# A helical minibinder against TcaA

The starting design is a 65-residue minibinder that lays its first and third helices against a largely helical surface of TcaA, a teicoplanin resistance associated membrane protein of Staphylococcus aureus.

Target sequence: MKNKLIEFFAGYSLANNAAFNQSDFDFVSSYIKKGSSFYDDVKKRVSKGSLMMISSPQIIDAEKHGDKITATVRLINENGKQVDKEYELEQGSQDRLQLIKTSEK

Starting binder: MKKQKRKMIRMQFDQFKLILKRNGISDDIIDKIEDLVFKTAKNDKNGIKSAQKIMAKILKIILKQ

Here is the predicted structure of the unmutated complex.
Amino acid sequence: MKNKLIEFFAGYSLANNAAFNQSDFDFVSSYIKKGSSFYDDVKKRVSKGSLMMISSPQIIDAEKHGDKITATVRLINENGKQVDKEYELEQGSQDRLQLIKTSEK
Amino acid sequence: MKKQKRKMIRMQFDQFKLILKRNGISDDIIDKIEDLVFKTAKNDKNGIKSAQKIMAKILKIILKQ
């Protein structure tokens, strides 16, 4: 599970940054669960050009509760500052991971 | 400016390369991808962004995302 989370966040961070750099939400859309508030928030921010960047994601902690995973990820944000973010993921069919929620702290 | 961005893309590529290796991509193919990524980073008007775009597309396929 930890290796799968490492690969997920590496892919997610590159996809997120490509989406904002190219103004194209489709780069990151498959990493986020459609219908979640986070999906709509990221899509809106990409369309408005409201910068959000993710560099050097490091998984500090992760817990699984049924089909939900909570992960604390240490990253460098668009301001060059190190922050810890909490992410909720849902593991769907075929073990595909998708983000449903994020919060800082 | 250019040194910090080069360092960033090198660090990103090194993690990307490790994921490719874990997923069974041969060293020969990885070398070709490395050449493409860094050639794109140097020679394109928005080279760093284009290089990151390439890596994002490849990882999406490799990870079946």
């Amino acid at each position: 599970m930890k290796n799968k989370l490492i690969e997920f966040f590496a892919g997610y961070s590159l996809a997120n940054n490509a989406a904002f750099n190219q103004s194209d939400f489709d780069f990151v859309s498959s990493y986020i669960k459609k219908g979640s508030s986070f999906y709509d928030d990221v899509k809106k921010r990409v369309s408005k050009g409201s910068l959000m960047m993710i560099s050097s994601p490091q998984i500090i902690d992760a817990e699984k509760h049924g089909d939900k995973i909570t992960a604390t990820v240490r990253l460098i944000n668009e301001n060059g500052k190190q922050v810890d973010k909490e992410y909720e993921l849902e593991q769907g069919s075929q073990d595909r991971l998708q983000l449903i929620k994020t919060s800082e702290k | 400016m250019k040194k910090q961005k080069r360092k960033m893309i090198r660090m990103q590529f090194d993690q990307f390369k490790l994921i490719l290796k874990r997923n069974g991509i041969s060293d020969d193919i990885i070398d070709k991808i490395e050449d493409l990524v860094f050639k794109t980073a140097k020679n394109d008007k928005n080279g760093i962004k284009s290089a990151q775009k390439i890596m994002a597309k490849i990882l999406k396929i490799i990870l079946k995302q």

The first helix covers target Glu7 and Ala10, the third runs past target Gly11, Leu14, Gln22 and Phe27, and the binder's terminal Gln65 hydrogen-bonds near target Ser30. All structures and effects here come from computation, not experiment. Each step substitutes binder residues in the best design so far.

## The two helices and the tail

With glutamate in place of Lys53 and valine in place of Ala56, predicted binding trails the starting design's by far. The original residues rest on target Gln22 and Phe27, and on Leu14, respectively. The variant finds no reliable pose; charge reversal or a branched side chain could be responsible.

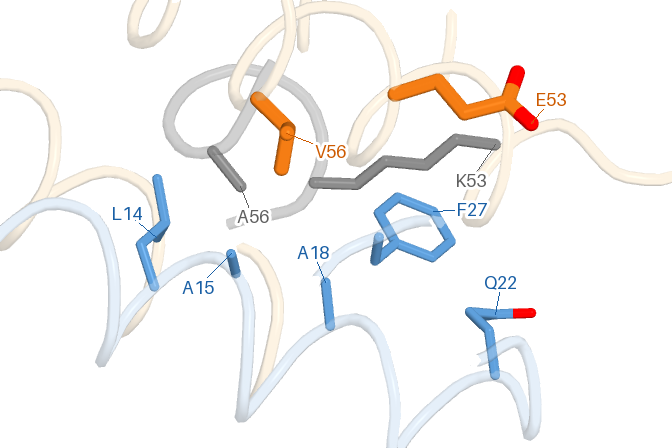
Glu53 and Val56 near target Leu14, Gln22 and Phe27, with old side chains gray, new ones orange and target residues blue. Each close-up shows one of several predicted models, with close polar atoms joined by dashes; a bond that most other predictions lack is treated as absent in the text.

Threonine in place of Gln12, with glutamate in place of Met55, is a large predicted loss. Gln12 only grazes target Leu14, whereas Met55 packs against it. No convincing complex forms, plausibly because a carboxylate makes a poor neighbor for leucine.

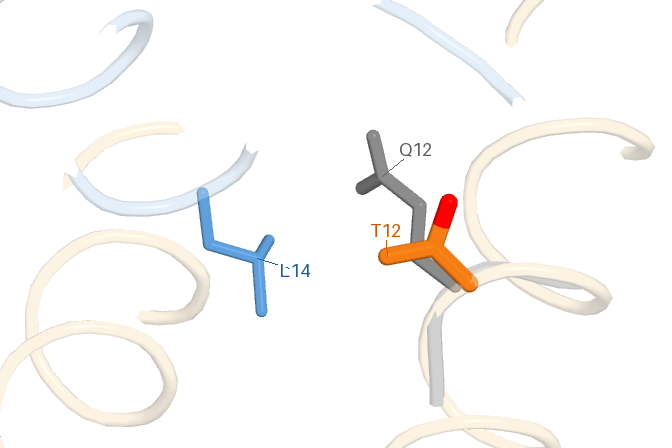
Thr12 by target Leu14, laid onto the earlier pose.

With alanine in place of Gln15 and serine in place of Ala56, modelled recognition is much poorer. The binder's placement becomes uncertain. Shortening the side chain on target Ala10 and putting a hydroxyl against target Leu14 may both weaken nonpolar packing.

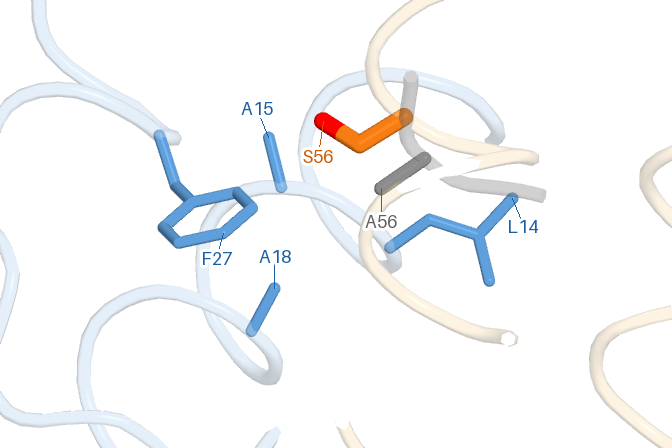
Ser56 near target Leu14, Ala15, Ala18 and Phe27.

Tyrosine in place of Arg22, with phenylalanine in place of Asn23, severely compromises predicted affinity. Arg22 skirts target Glu7 and Asn23 hydrogen-bonds to it. Two rings probably serve that acid badly, and no dependable pose emerges.

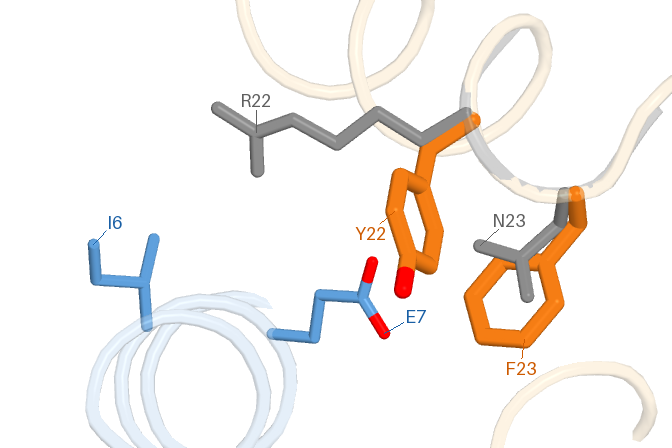
Tyr22 and Phe23 by target Ile6 and Glu7, laid onto the earlier pose.

The computed verdict on asparagine in place of Gln15 and glutamate in place of Gln65 is much worse. Gln15 had covered target Ala10, and Gln65 had hydrogen-bonded with target Ser30, Arg96 and Leu97. With no credible pose, shorter reach and added charge both remain suspects. The starting design stays.

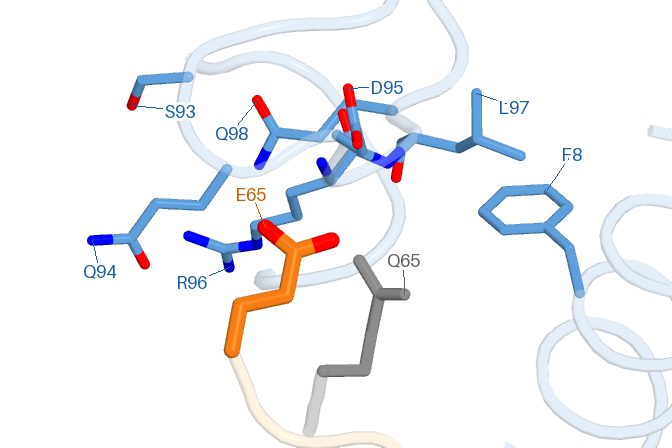
Glu65 near target Asp95, Arg96 and Leu97, laid onto the earlier pose.

## Along the target's opening helix

With leucine in place of Gln15 and valine in place of Ile19, predicted affinity moves upward. Val19 keeps the contact with target Glu7, while Leu15 holds target Ala10 and adds Pro57. A nonpolar side chain likely suits those two better than an amide. Both substitutions are carried forward.

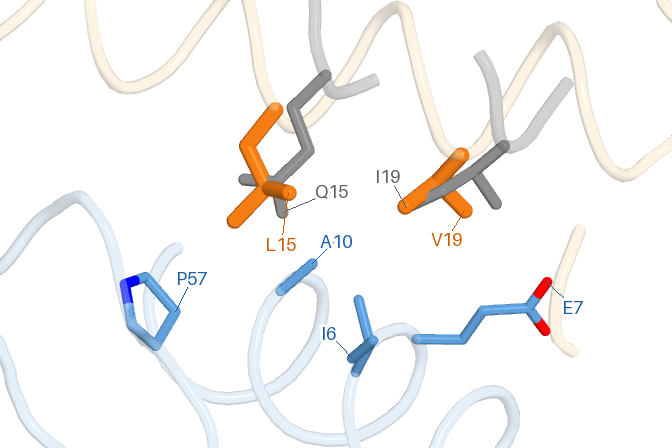
Leu15 and Val19 with target Glu7, Ala10 and Pro57.

With alanine in place of Ile9, predicted binding resembles that of the best design so far. Neither residue steadily touches the target, and the loss of a hydrogen bond between binder Lys60 and target Asp26 appears to matter little. Ile9 stays.

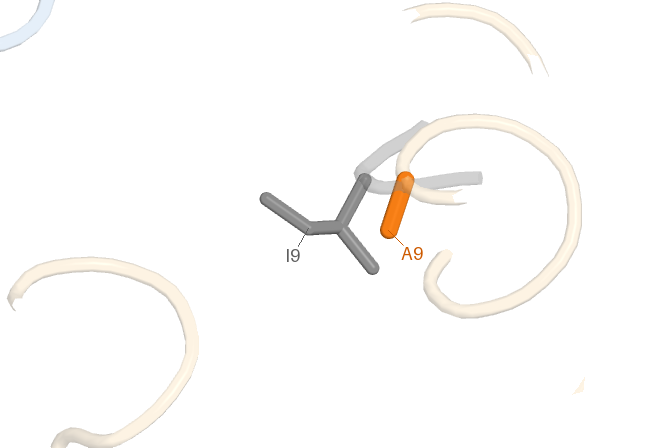
Ala9, with no target residue close enough to draw.

Valine in place of Arg22, with methionine in place of Ala56, is a predicted gain. Position 22 trades a hydrogen bond to target Asn3 for packing on Glu7. Met56 extends beyond target Leu14 to Ala15 and Phe27, suggesting a hydrophobic hollow that a long, flexible side chain can fill.

The pose also shifts: binder Met8, Gln12 and Leu15 gain target Leu51, Met53 and Ser13, respectively, while some contacts with target Glu7, Ala10 and Asn21 lapse. Both substitutions are kept.

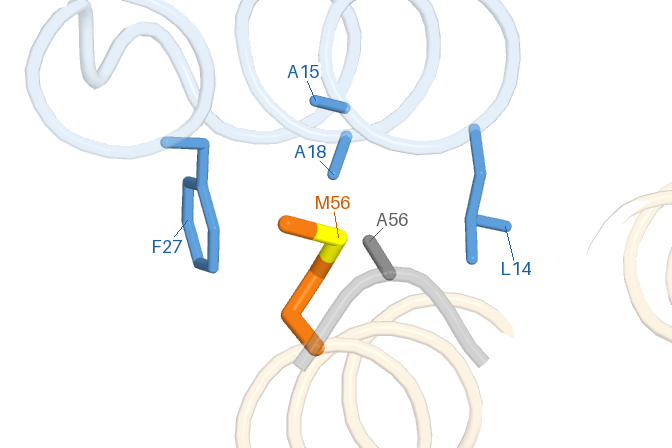
Met56 with target Leu14, Ala15, Ala18 and Phe27.

With arginine in place of Asn23 and proline in place of Gly47, modelled recognition is better. The hydrogen bond to target Glu7 becomes a salt bridge, and binder Val22 picks up target Asn3. Charge pairing is the likelier cause, though Pro47, which makes no steady target contact, could stiffen the binder. Both are retained.

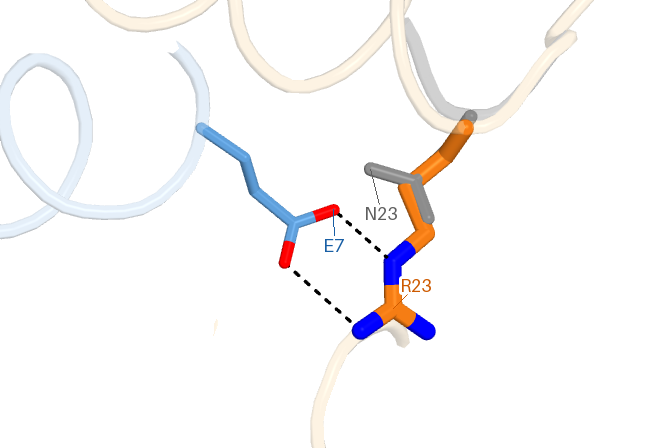
Arg23 beside target Glu7.

## Around target Asn17, Gln22 and Met53

Phenylalanine in place of Leu18, with asparagine in place of Gln52, sharply compromises predicted affinity. Phe18 adds target Ile6 to its contact with Ala10, but the shorter Asn52 loses target Asn21 and the hydrogen bond to Gln22, despite gaining Phe27. Binder Lys49 also loses its backbone bond to target Gln22, so this polar anchorage may outweigh the extra packing.

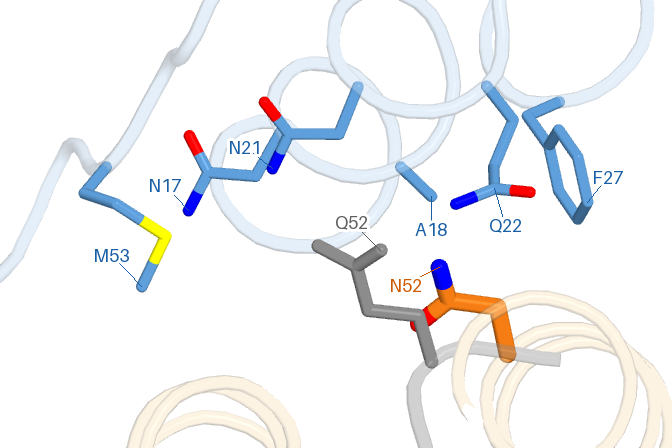
Asn52 near target Ala18, Asn21, Gln22 and Phe27.

Phenylalanine in place of Gln12, with glutamate in place of Leu59, is predicted to be far worse. Gln12 by now hydrogen-bonds to target Asn17 and leans on Met53, while Leu59 brushes target Gly11, Leu14 and Tyr31. No trustworthy pose remains, perhaps because the ring cannot replace that bond and the acid faces mostly nonpolar surface.

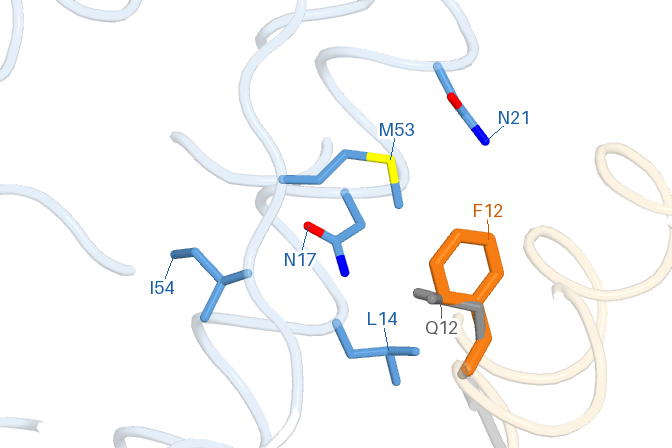
Phe12 near target Leu14, Asn17 and Met53.

## The patch around target Leu14

With phenylalanine in place of Met8 and tyrosine in place of Phe16, expected affinity moves steeply downward. Position 8 still meets target Leu51 and Met53, position 16 still meets Leu14, and neighboring residues even gain contacts. The contacts leave this loss unexplained.

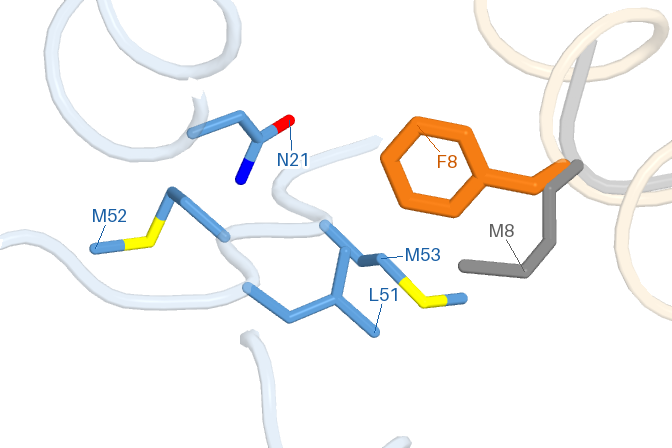
Phe8 by target Leu51 and Met53.

With serine in place of Val19 and phenylalanine in place of Leu59, predicted binding falls far behind the best design so far. Val19 now packs on target Ala10, which Ser19 hardly reaches. Phe59 settles on target Gly11 and binder Leu18 gains target Ile6, but these apparently cannot compensate, or the ring itself fits poorly.

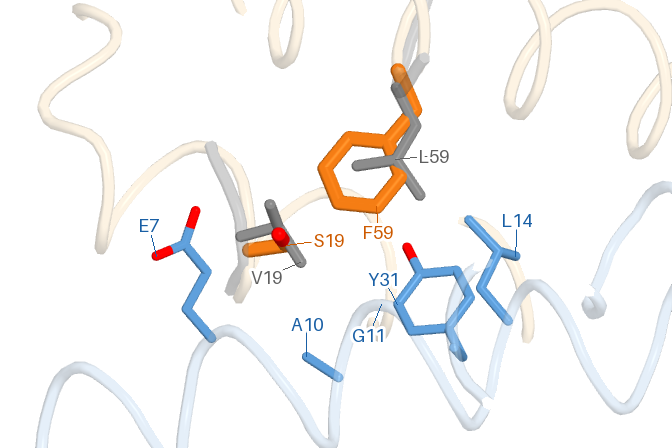
Ser19 and Phe59 with target Glu7, Ala10, Gly11 and Leu14.

Leucine in place of Phe16 is a predicted gain for binding. Both pack on target Leu14, but binder Leu59 and Leu63 now settle onto target Gly11 and Glu7, while Val22 leaves Glu7. The smaller side chain may let the third helix sit closer. This lone substitution earns the credit and is kept.

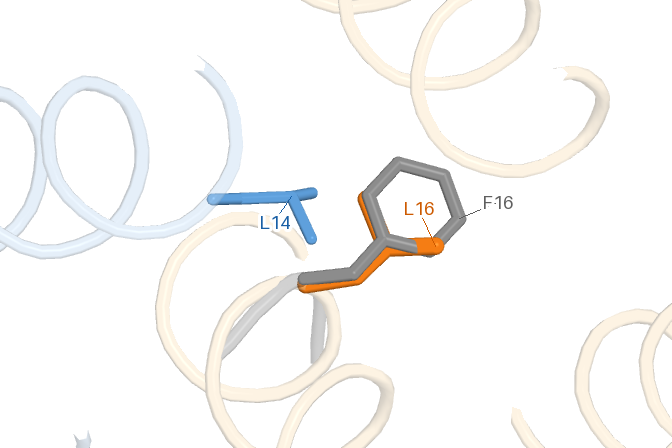
Leu16 against target Leu14.

With lysine in place of both Leu15 and Leu16, modelled recognition is far poorer. Leu15 had spanned target Ser13, Leu14, Ser55 and Pro57, with Leu16 also on Leu14. The variant has no well-defined pose, probably because burying two charges here is costly.

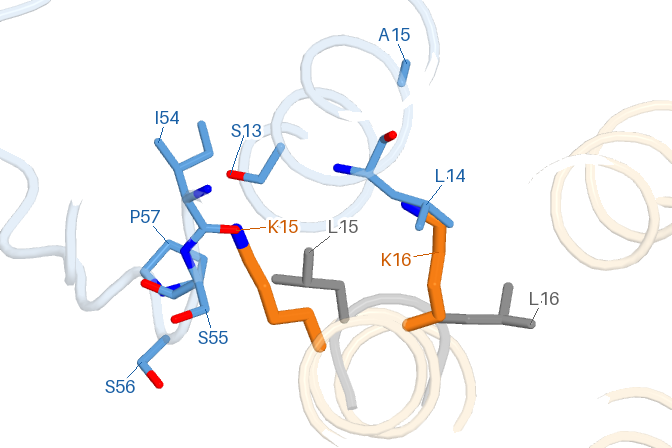
Lys15 and Lys16 near target Ser13, Leu14 and Pro57, laid onto the earlier pose.

Lysine in place of Leu16, with leucine in place of Ile48, badly compromises predicted affinity. The binder takes a different pose, in which position 16 loses target Leu14 and position 48 loses its faint touch on target Met53. Both Lys16 variants fare poorly, suggesting that this site needs hydrocarbon.

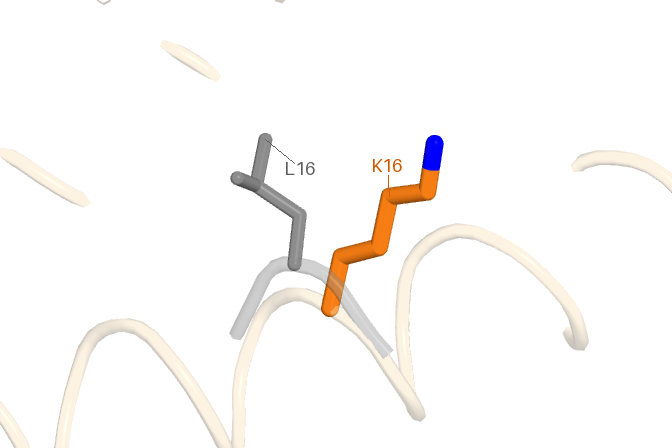
Lys16, with the old binder laid onto the new pose and no target residue close enough to draw.

## The borders of the patch

Phenylalanine in place of Leu15, with glutamine in place of Leu63, comes out worse in prediction. Phe15 adds target Ala10 and Ile54, and Gln63 exchanges packing on target Glu7 for hydrogen bonds to Glu7 and Tyr31, while binder Gln12 loses target Met53. The richer contacts do not explain the decline, although the new hydrogen bonds may not repay the cost of shedding water.

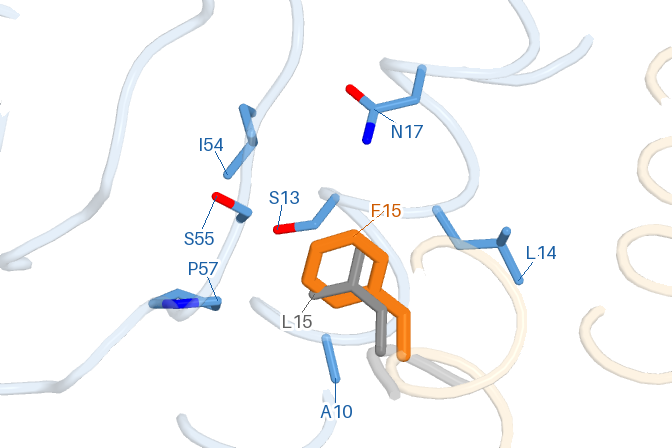
Phe15 among target Ala10, Ser13, Leu14, Ile54 and Pro57.

With glycine in place of Lys49 and asparagine in place of Lys53, predicted affinity hardly moves. Gly49 gives up the backbone hydrogen bond and most of the packing on target Gln22, while Asn53 forms a new hydrogen bond to it, perhaps an even trade. The lysines stay.

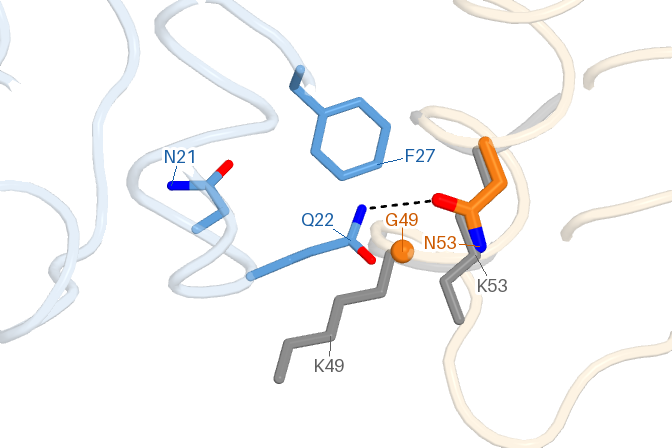
Gly49 and Asn53 near target Asn21, Gln22 and Phe27.

## The interface as a whole

The best design overall carries Leu15, Leu16, Val19, Val22, Arg23, Pro47 and Met56. Its modelled interface is confident, and it is predicted to bind far better than the start.

Final binder: MKKQKRKMIRMQFDLLKLVLKVRGISDDIIDKIEDLVFKTAKNDKNPIKSAQKIMMKILKIILKQ

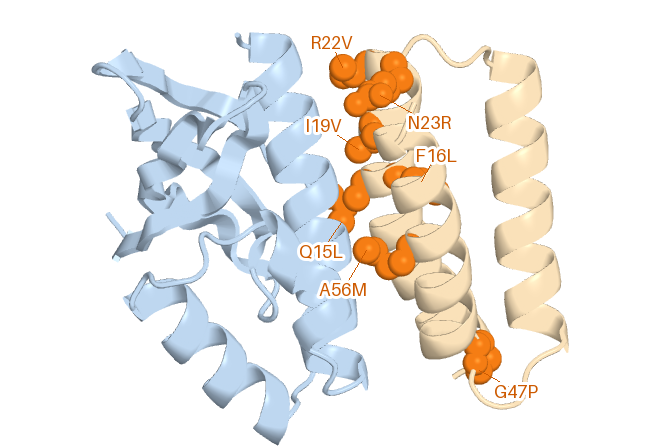
The final complex, with the target pale blue, the binder pale orange and side chains that differ from the start as orange spheres.

The predictions favor an aliphatic center built around target Leu14. Binder Leu15, Leu16, Met55 and Met56 surround it, with Leu15 reaching target Pro57 and Met56 reaching target Ala15 and Phe27. Binder Leu18 and Val19 cover target Ala10, and binder Leu59 lies over target Gly11. At the edges, they favor a positive charge at binder position 23 for target Glu7 and hydrogen-bonding partners, including binder Gln52, for target Gln22.

They disfavor charged or small polar residues in the center, and every variant that introduces an aromatic ring fares worse, even when it gains contacts. Most substitutions come in pairs, so these preferences are inferences; only leucine over phenylalanine at position 16 is isolated as a predicted gain.